User: The target is the bacterial S23 ribosomal protein: MRSHRQLTVWQRAIELAFAIYDLTKHFPPDEHFGLTSQLRRAAVSIPSNIAEGQSRDTRGEFRHFLGISRGSLAELQTQLVLAKGLHLGDPTAIDNCESLATEVTLMLIALQNSLPKQ

The starting nanobody, numbered sequentially along its chain, is: QVQLVESGGSLVQPGGSLRLSCAASGRTSDLRTMGWFRQAPGKEREFVAAISMRGGFTNYADSAKGRFTLSRDNTKNTVYLQMNSLKPDDTAVYYCAADRGYRLDSSLENADYWGQGTQVTVSS

The predicted pose of the binder on its target:
Amino acid sequence: MRSHRQLTVWQRAIELAFAIYDLTKHFPPDEHFGLTSQLRRAAVSIPSNIAEGQSRDTRGEFRHFLGISRGSLAELQTQLVLAKGLHLGDPTAIDNCESLATEVTLMLIALQNSLPKQ
Amino acid sequence: QVQLVESGGSLVQPGGSLRLSCAASGRTSDLRTMGWFRQAPGKEREFVAAISMRGGFTNYADSAKGRFTLSRDNTKNTVYLQMNSLKPDDTAVYYCAADRGYRLDSSLENADYWGQGTQVTVSS
């Protein structure tokens, strides 16, 4: 199987994680164990599970880990809605994160659909 | 609040090589993507290549793949476009674009900042 570093979806997921860290850098200290921690954990999980799946022996295992990444994406998107509604962070940075998250979601769906169910 | 200065445009023979650079100055800490477009006379401006400033991930237009290489200098907010195997069809004004968002394809046409361009002429 090819290296995960060559997967476009992994590359864009890495950029999403960078964007989340840039966004949450300016969250108030009260959020350190709140949305700051939660957003960063979800953002790191997405590319991590893509890489984990790519390293496994079967396409069925790969498909499974891509599903975990999609779950983390849904969690992250929910947390962005909360951050937006609570007026946390720069609104333009939130919009950039939401756009990247949508892009990664569509790529994950396409990649999963290209893999056999087993 | 960001200024882009392209340099390196010149007259070259077909098959030749040229290296363009784009230096960003001002409030550059927010820049996430930099890239190149080109516009030949009478044609629409078209995407050439882009690079993400943090990850170093690149994307190339089909016409550039295999011949052009985009790289960055992490310390100077400068990007370089190495153009090899140049063809007359590559003749154009080359524009640097820089964006605070994460656009890494032709959507960089909506970039926040643009340079004034540098002329590349490939004469037969």
């Amino acid at each position: 199987m090819r290296s995960h570093r060559q997967l476009t979806v992994w590359q864009r997921a890495i950029e999403l994680a960078f964007a989340i860290y840039d966004l949450t850098k300016h969250f108030p200290p009260d959020e350190h164990f709140g949305l700051t921690s939660q957003l960063r954990r979800a953002a790191v999980s997405i590319p991590s599970n893509i890489a984990e799946g790519q390293s496994r022996d079967t396409r069925g295992e790969f498909r499974h880990f891509l599903g975990i990444s999609r779950g983390s994406l849904a969690e992250l998107q929910t947390q962005l809605v909360l951050a937006k509604g609570l007026h946390l962070g720069d609104p333009t940075a939130i919009d950039n994160c939401e756009s990247l998250a949508t892009e990664v979601t569509l790529m994950l769906i396409a990649l999963q659909n290209s893999l056999p169910k087993q | 609040q960001v200024q882009l200065v392209e340099s390196g445009g010149s007259l070259v023979q077909p098959g030749g090589s040229l290296r363009l650079s784009c230096a960003a100055s001002g409030r550059t800490s927010d820049l996430r993507t930099m890239g190149w477009f080109r516009q030949a006379p009478g044609k629409e401006r078209e995407f050439v290549a882009a690079i993400s400033m943090r990850g170093g991930f690149t994307n190339y237009a089909d016409s550039a793949k295999g011949r052009f290489t985009l790289s960055r200098d992490n310390t100077k907010n400068t990007v370089y476009l190495q153009m090899n195997s140049l063809k007359p069809d590559d003749t154009a004004v080359y524009y640097c674009a820089a964006d605070r968002g994460y656009r890494l394809d032709s959507s960089l046409e909506n970039a926040d900042y643009w340079g004034q361009g540098t002329q590349v002429t490939v004469s037969s």

Every structure and binding effect discussed here is a model prediction, not an experimental finding.

What happens on changing the binder's tyrosine 102 to methionine and leucine 104 to threonine?

Advisor: The variant comes out behind in the prediction. In CDR3, Tyr102 rests against the target's Ala19, Asn96 and Leu100, with a backbone hydrogen bond to Arg12. Met102 lies against Arg12, Glu15 and Leu100 but loses that bond, Ala19 and Asn96. Thr104 adds a hydrogen bond to target Arg12, apparently too little to compensate, though the two effects cannot be separated.

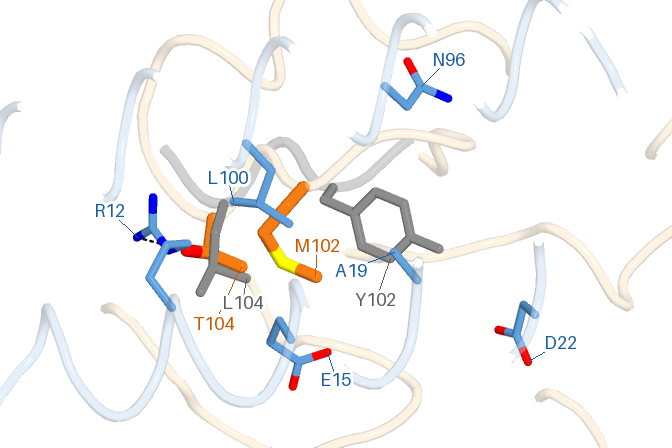
Tyrosine 102 to methionine and leucine 104 to threonine near target Arg12, Glu15 and Leu100, with old side chains gray, new ones orange and target residues blue. Each close-up shows one of several predicted models, with close polar atoms joined by dashes; the text goes by what most predictions agree on, which may be fewer bonds.

User: What about arginine 100 to histidine with glycine 101 to serine?

Advisor: Predicted binding is essentially unchanged, and the starting design remains the parent sequence. Both CDR3 positions only graze the target's Asn96, before and after, so there is little to lose and nothing is gained.

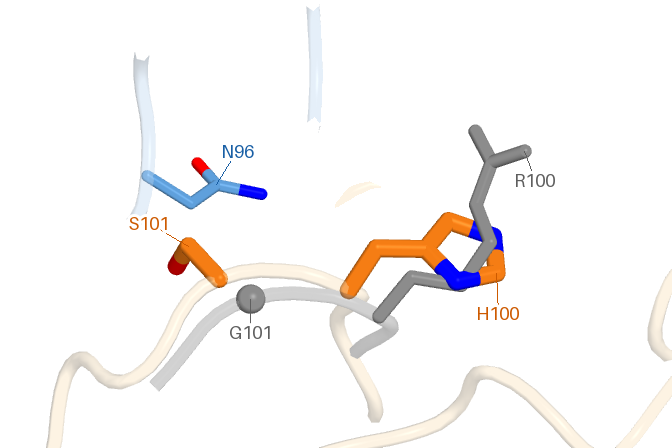
Arginine 100 to histidine and glycine 101 to serine, with target Asn96.

User: And leucine 104 to glycine?

Advisor: The modelled interface deteriorates. Leu104 merely brushes the target's Arg12, and Gly104 makes no lasting contact. In CDR2, the binder's Gly55 also loses its backbone hydrogen bond to target Glu15. So faint a contact at 104 hardly explains the decline; glycine may loosen the loop.

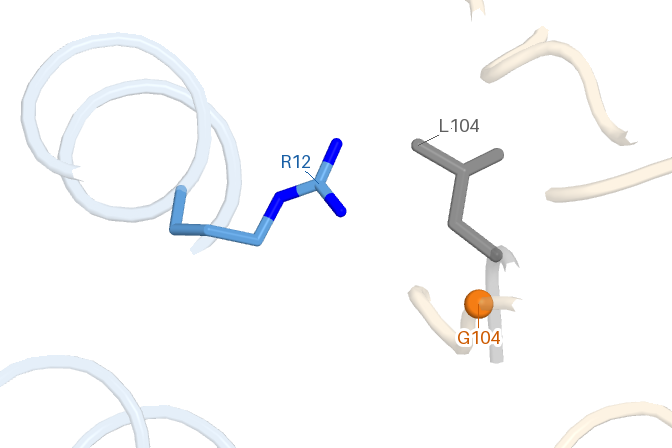
Leucine 104 to glycine, with target Arg12.

User: How does arginine 32 to alanine with arginine 54 to aspartate fare?

Advisor: Predicted binding is much weaker, and the model finds no reliable placement for the nanobody. Arg32 in CDR1 and Arg54 in CDR2 both form salt bridges with the target's Asp22, and Arg54 also leans on its Phe18. Removing both positive charges and putting a negative one nearby probably undoes this anchor, although neither change is tested alone.

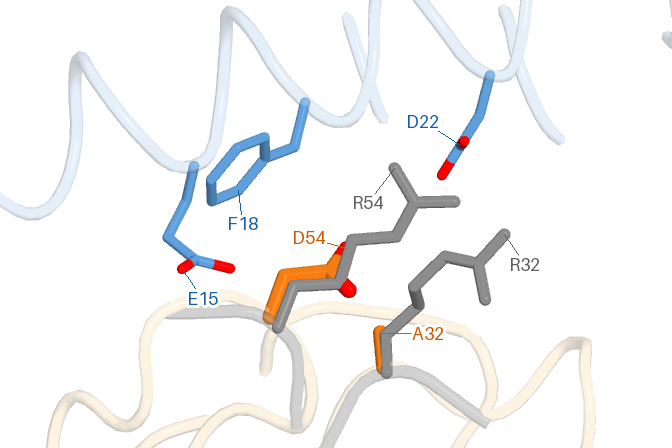
Arginine 32 to alanine and arginine 54 to aspartate, overlaid on the parent's pose, with target Glu15, Phe18 and Asp22.

User: What does tyrosine 102 to phenylalanine do?

Advisor: It falls behind in the prediction. Phe102 touches the target's Arg12 and Glu15, giving up tyrosine's contacts with Ala19, Asn96 and Leu100 and the backbone bond to Arg12. Only the hydroxyl is removed, which suggests that it helps position the ring.

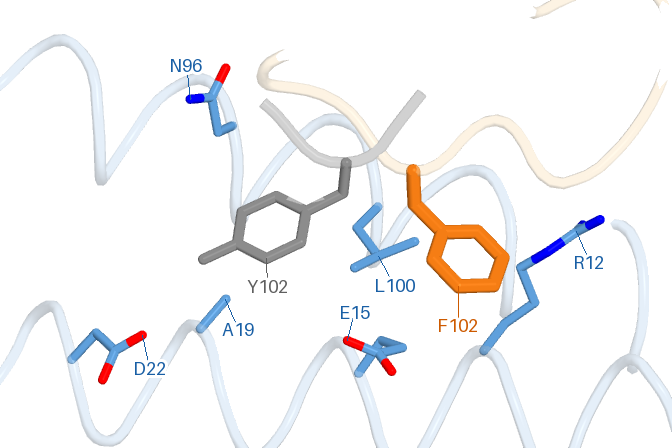
Tyrosine 102 to phenylalanine, with target Arg12, Glu15, Ala19, Asn96 and Leu100.

User: Suppose we change phenylalanine 57 to isoleucine and leucine 104 to methionine?

Advisor: The modelled interface deteriorates sharply, leaving no dependable binding arrangement. Phe57 in CDR2 spreads across the target's Trp10, Gln11, Ile14 and Glu15, whereas Leu104 scarcely reaches the target. Losing the ring is the likelier cause, but this pair cannot establish that.

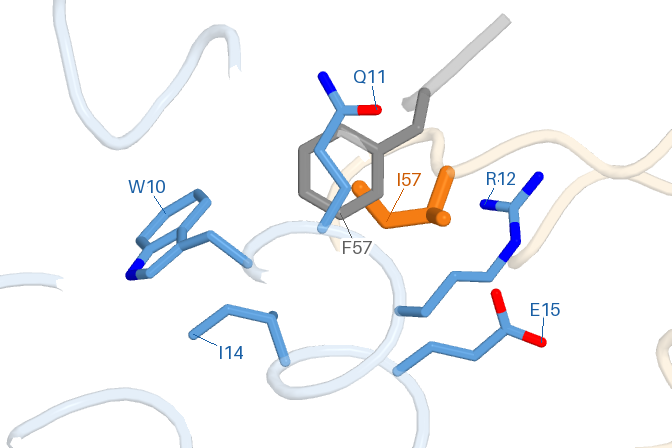
Phenylalanine 57 to isoleucine, with target Trp10, Gln11, Ile14 and Glu15.

User: And phenylalanine 57 to leucine on its own?

Advisor: This variant comes out far behind in the prediction, with its position on the target uncertain. Leucine is hydrophobic too, so that property alone seems insufficient. A broad, flat ring probably covers the helical surface from target Trp10 to Glu15 in a way a branched chain cannot.

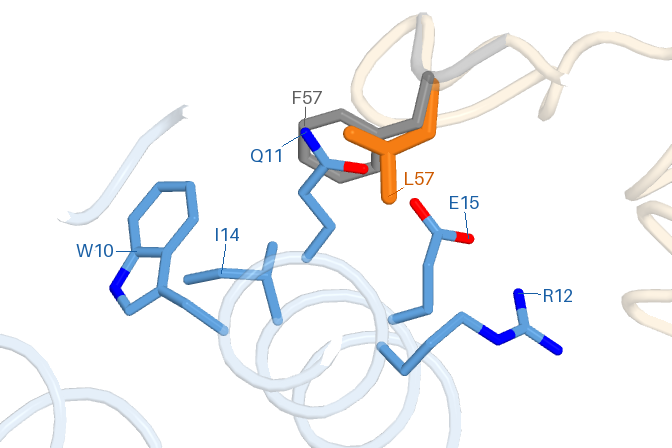
Phenylalanine 57 to leucine, overlaid on the parent's pose, with target Trp10, Gln11, Ile14 and Glu15.

User: What about glycine 101 to leucine with leucine 104 to asparagine?

Advisor: Predicted binding is stronger, and this becomes the parent sequence. Where Gly101 only skimmed the target's Asn96, Leu101 settles against Thr92, Ala93 and Asn96. Asn104 trades a faint touch on target Arg12 for a hydrogen bond to Glu15. The binder's Tyr102 also shifts, gaining contact with Glu15 and Phe18 while losing its bond to Arg12. Both the added nonpolar coverage and the new polar contact may contribute.

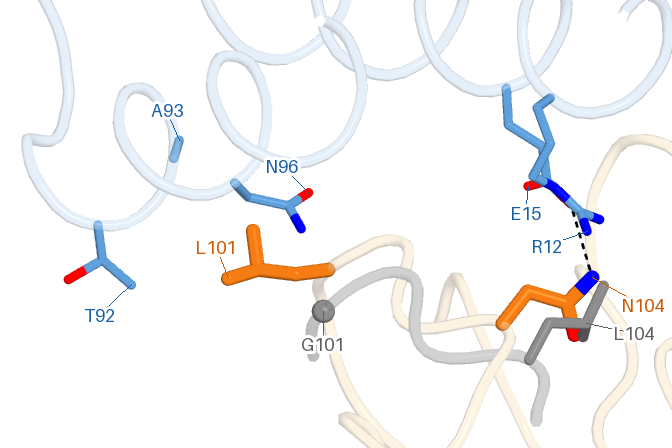
Glycine 101 to leucine and leucine 104 to asparagine, with target Glu15, Thr92, Ala93 and Asn96.

User: How does phenylalanine 57 to valine compare?

Advisor: It comes out far behind the new parent in the prediction. Val57 still meets the target's Gln11 and Glu15 but no longer reaches Trp10 or Ile14. Valine appears too small to cover the hydrophobic part of this patch.

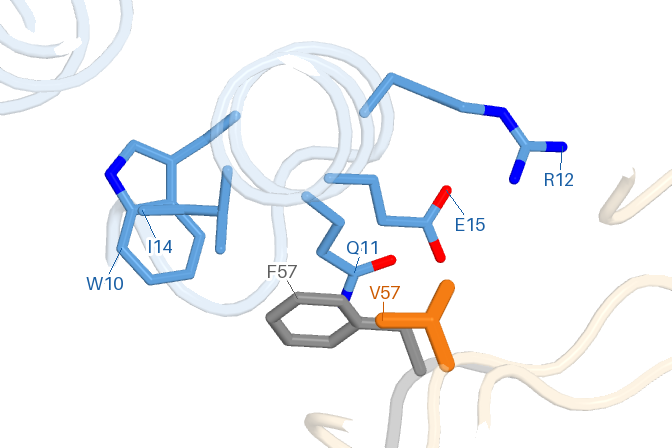
Phenylalanine 57 to valine, with target Trp10, Gln11, Ile14 and Glu15.

User: What happens with tyrosine 102 to serine?

Advisor: Predicted binding is far weaker, and no convincing complex emerges. In the parent, Tyr102 lies against the target's Glu15, Phe18 and Ala19, while its backbone bonds to Asn96. Serine keeps a hydroxyl but probably leaves most of that space empty.

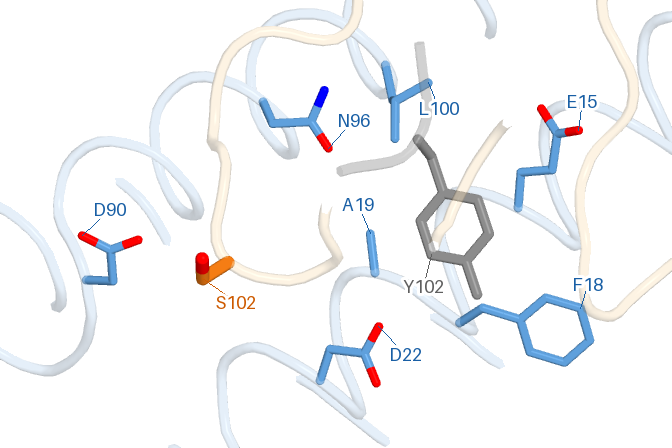
Tyrosine 102 to serine, overlaid on the parent's pose, with target Glu15, Phe18, Ala19 and Asn96.

User: And serine 52 to glutamate?

Advisor: The modelled interface deteriorates greatly, and the nanobody's placement becomes unreliable. Ser52 in CDR2 sits against the target's Glu15 and hydrogen bonds to it. Glutamate would replace a small donor with a longer, negatively charged side chain, plausibly causing both crowding and repulsion.

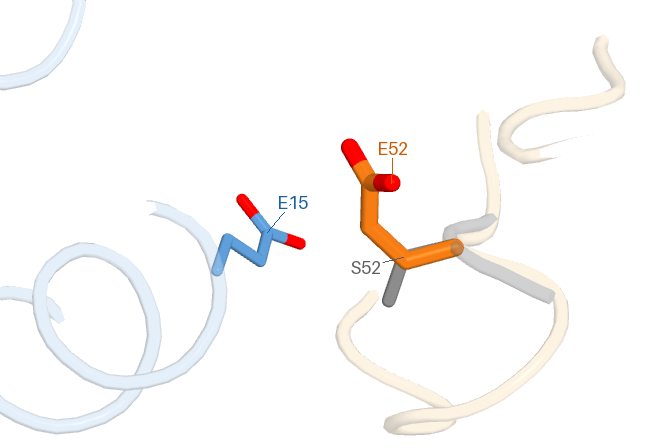
Serine 52 to glutamate, overlaid on the parent's pose, with target Glu15.

User: What does phenylalanine 57 to histidine do?

Advisor: Predicted binding is much weaker, with no trustworthy fit. Histidine offers a flat ring, but a smaller and more polar one. The patch around the target's Trp10 and Ile14 seems to need size and nonpolar character as well as flatness.

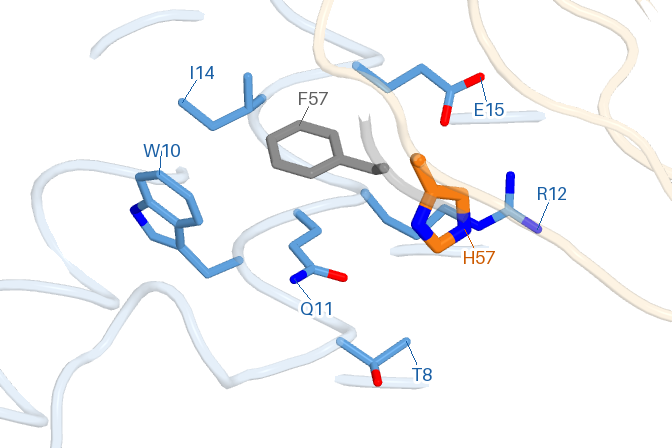
Phenylalanine 57 to histidine, with target Trp10, Gln11, Ile14 and Glu15.

User: What about phenylalanine 57 to glutamine with tyrosine 102 to glutamine?

Advisor: The pair lands far behind in the prediction, and the model cannot settle on a complex. Flexible polar chains replace the rings covering the target's Trp10 and Ile14 at one site and Phe18 and Ala19 at the other. Either loss could contribute.

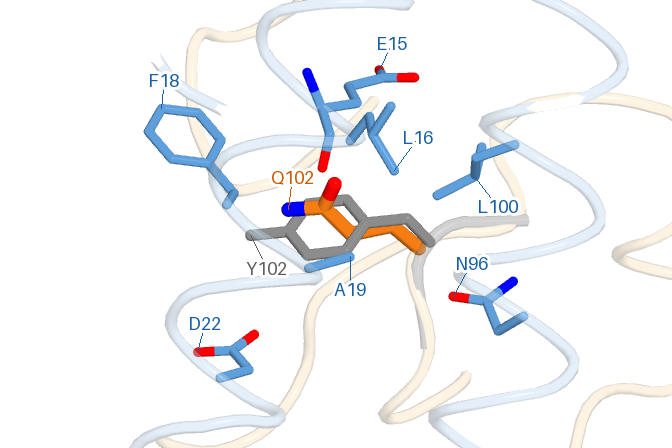
Tyrosine 102 to glutamine, overlaid on the parent's pose, with target Glu15, Phe18, Ala19 and Asn96.

User: How does glycine 55 to methionine fare?

Advisor: The modelled interface improves, making this the parent sequence. Gly55 in CDR2 hardly reaches the target's Phe18, whereas Met55 rests on it. The binder's Tyr102 also picks up target Leu100, although Asn104 loses its bond to Glu15. A flexible, sulfur-containing side chain suits an aromatic face, which probably explains the gain.

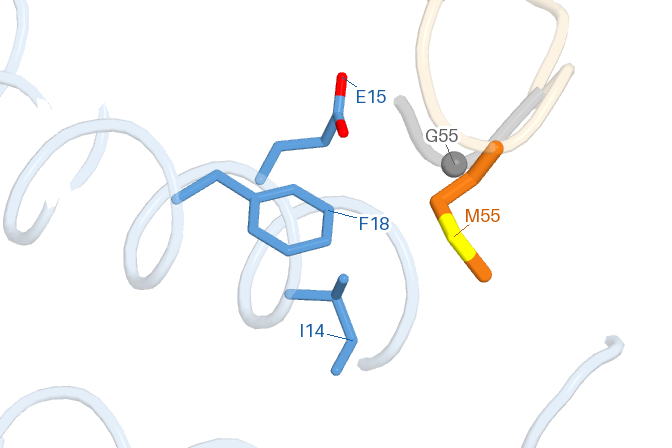
Glycine 55 to methionine, with target Ile14, Glu15 and Phe18.

User: And phenylalanine 57 to glutamine with tyrosine 102 to leucine?

Advisor: Predicted binding is weaker. Gln57 hydrogen bonds to the target's Gln11 and Arg12 but abandons Trp10, Ile14 and Glu15. Leu102 keeps Glu15, Leu100 and the backbone bond to Asn96, yet loses Phe18, Ala19 and the hydrogen bonds this parent's tyrosine makes to Arg12 and Asp22. The binder's Met55 spreads onto Gln11, Ile14 and Glu15, perhaps cushioning the loss of Phe57.

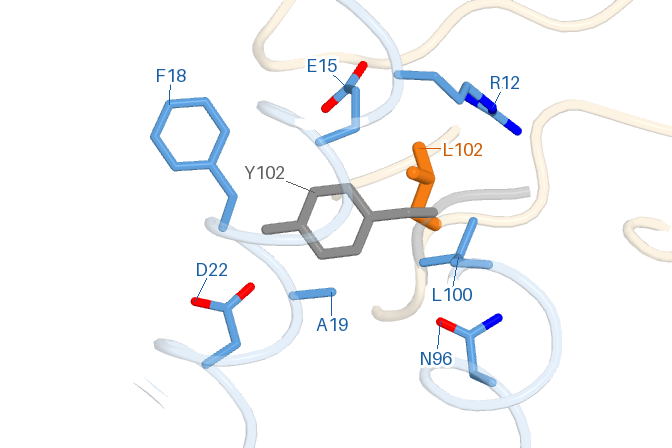
Tyrosine 102 to leucine, with target Glu15, Phe18, Ala19, Asp22 and Leu100.

User: What about tyrosine 102 to glutamate with asparagine 104 to phenylalanine?

Advisor: The variant comes out about level in the prediction, so the parent stays. Glu102 keeps contact with the target's Glu15 and the backbone bond to Asn96, but covers less and brings negative charge near Glu15 and Asp22. Phe104 gives up asparagine's hydrogen bond to target Arg12 and lies against Arg12 and Glu15. The new ring may offset the lost one, but the contacts do not fully explain why the charge is tolerated.

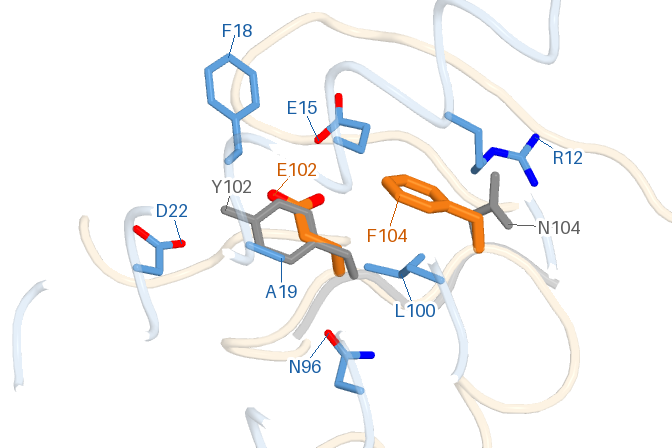
Tyrosine 102 to glutamate and asparagine 104 to phenylalanine, with target Arg12, Glu15, Asp22 and Asn96.

User: What happens with aspartate 105 to threonine and leucine 108 to phenylalanine?

Advisor: This variant comes out ahead in the prediction and is carried forward. Asp105 in CDR3 sits near the target's Glu103, and neutral threonine removes that pairing of like charges. Neither Thr105 nor either residue at 108 makes steady contact with the target. Nearby, the binder's Arg103 gains a hydrogen bond to target Asn96, and Asn104 gains one to Ser99. Reduced repulsion or a reshaped loop could be responsible; neither change is isolated.

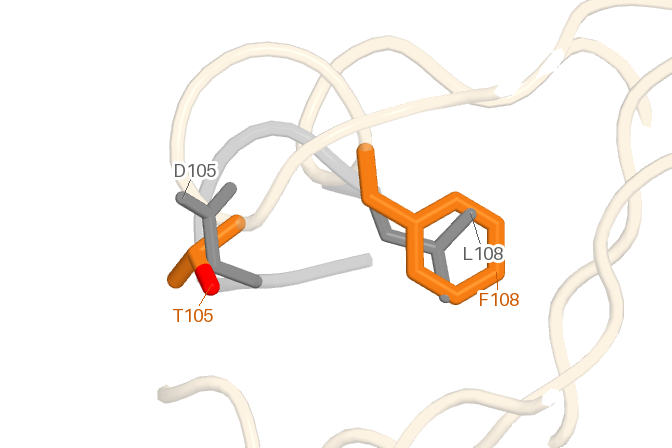
Aspartate 105 to threonine and leucine 108 to phenylalanine, with no target residue close enough to be drawn.

User: Which design is best overall, and what does this target want from a binder?

Advisor: The best combines Met55, Leu101, Asn104, Thr105 and Phe108. Its modelled interface is confident, and its predicted binding is far stronger than the starting design's.

Its sequence is: QVQLVESGGSLVQPGGSLRLSCAASGRTSDLRTMGWFRQAPGKEREFVAAISMRMGFTNYADSAKGRFTLSRDNTKNTVYLQMNSLKPDDTAVYYCAADRLYRNTSSFENADYWGQGTQVTVSS

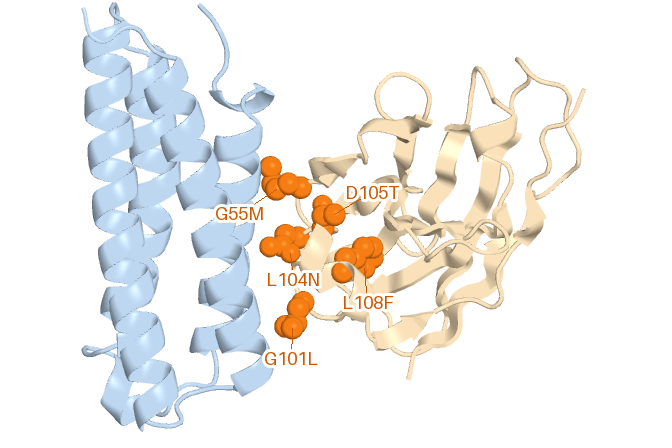
The whole final complex, with the target pale blue, the binder pale orange and side chains that differ from the start as orange spheres.

The predictions favor a large, nonpolar ring at binder position 57, over the target's Trp10 and Ile14; every variant replacing Phe57 falls behind. They favor tyrosine at 102, against target Glu15, Phe18 and Ala19, although glutamate there holds level when paired with Phe104. They also favor keeping the binder's Arg32 and Arg54, tested only together, beside target Asp22, and a small hydrogen-bond donor at 52 facing Glu15.

Around that core, the modelled gains come with methionine at 55 on target Phe18 and, in paired changes, leucine at 101 against Thr92 and Ala93, asparagine at 104, neutral threonine at 105 and phenylalanine at 108. The predictions argue against shrinking 57 or 102, placing glycine at 104, and putting acidic side chains at 52 or, probably, 54 and 105, where they face the target's own negative charges.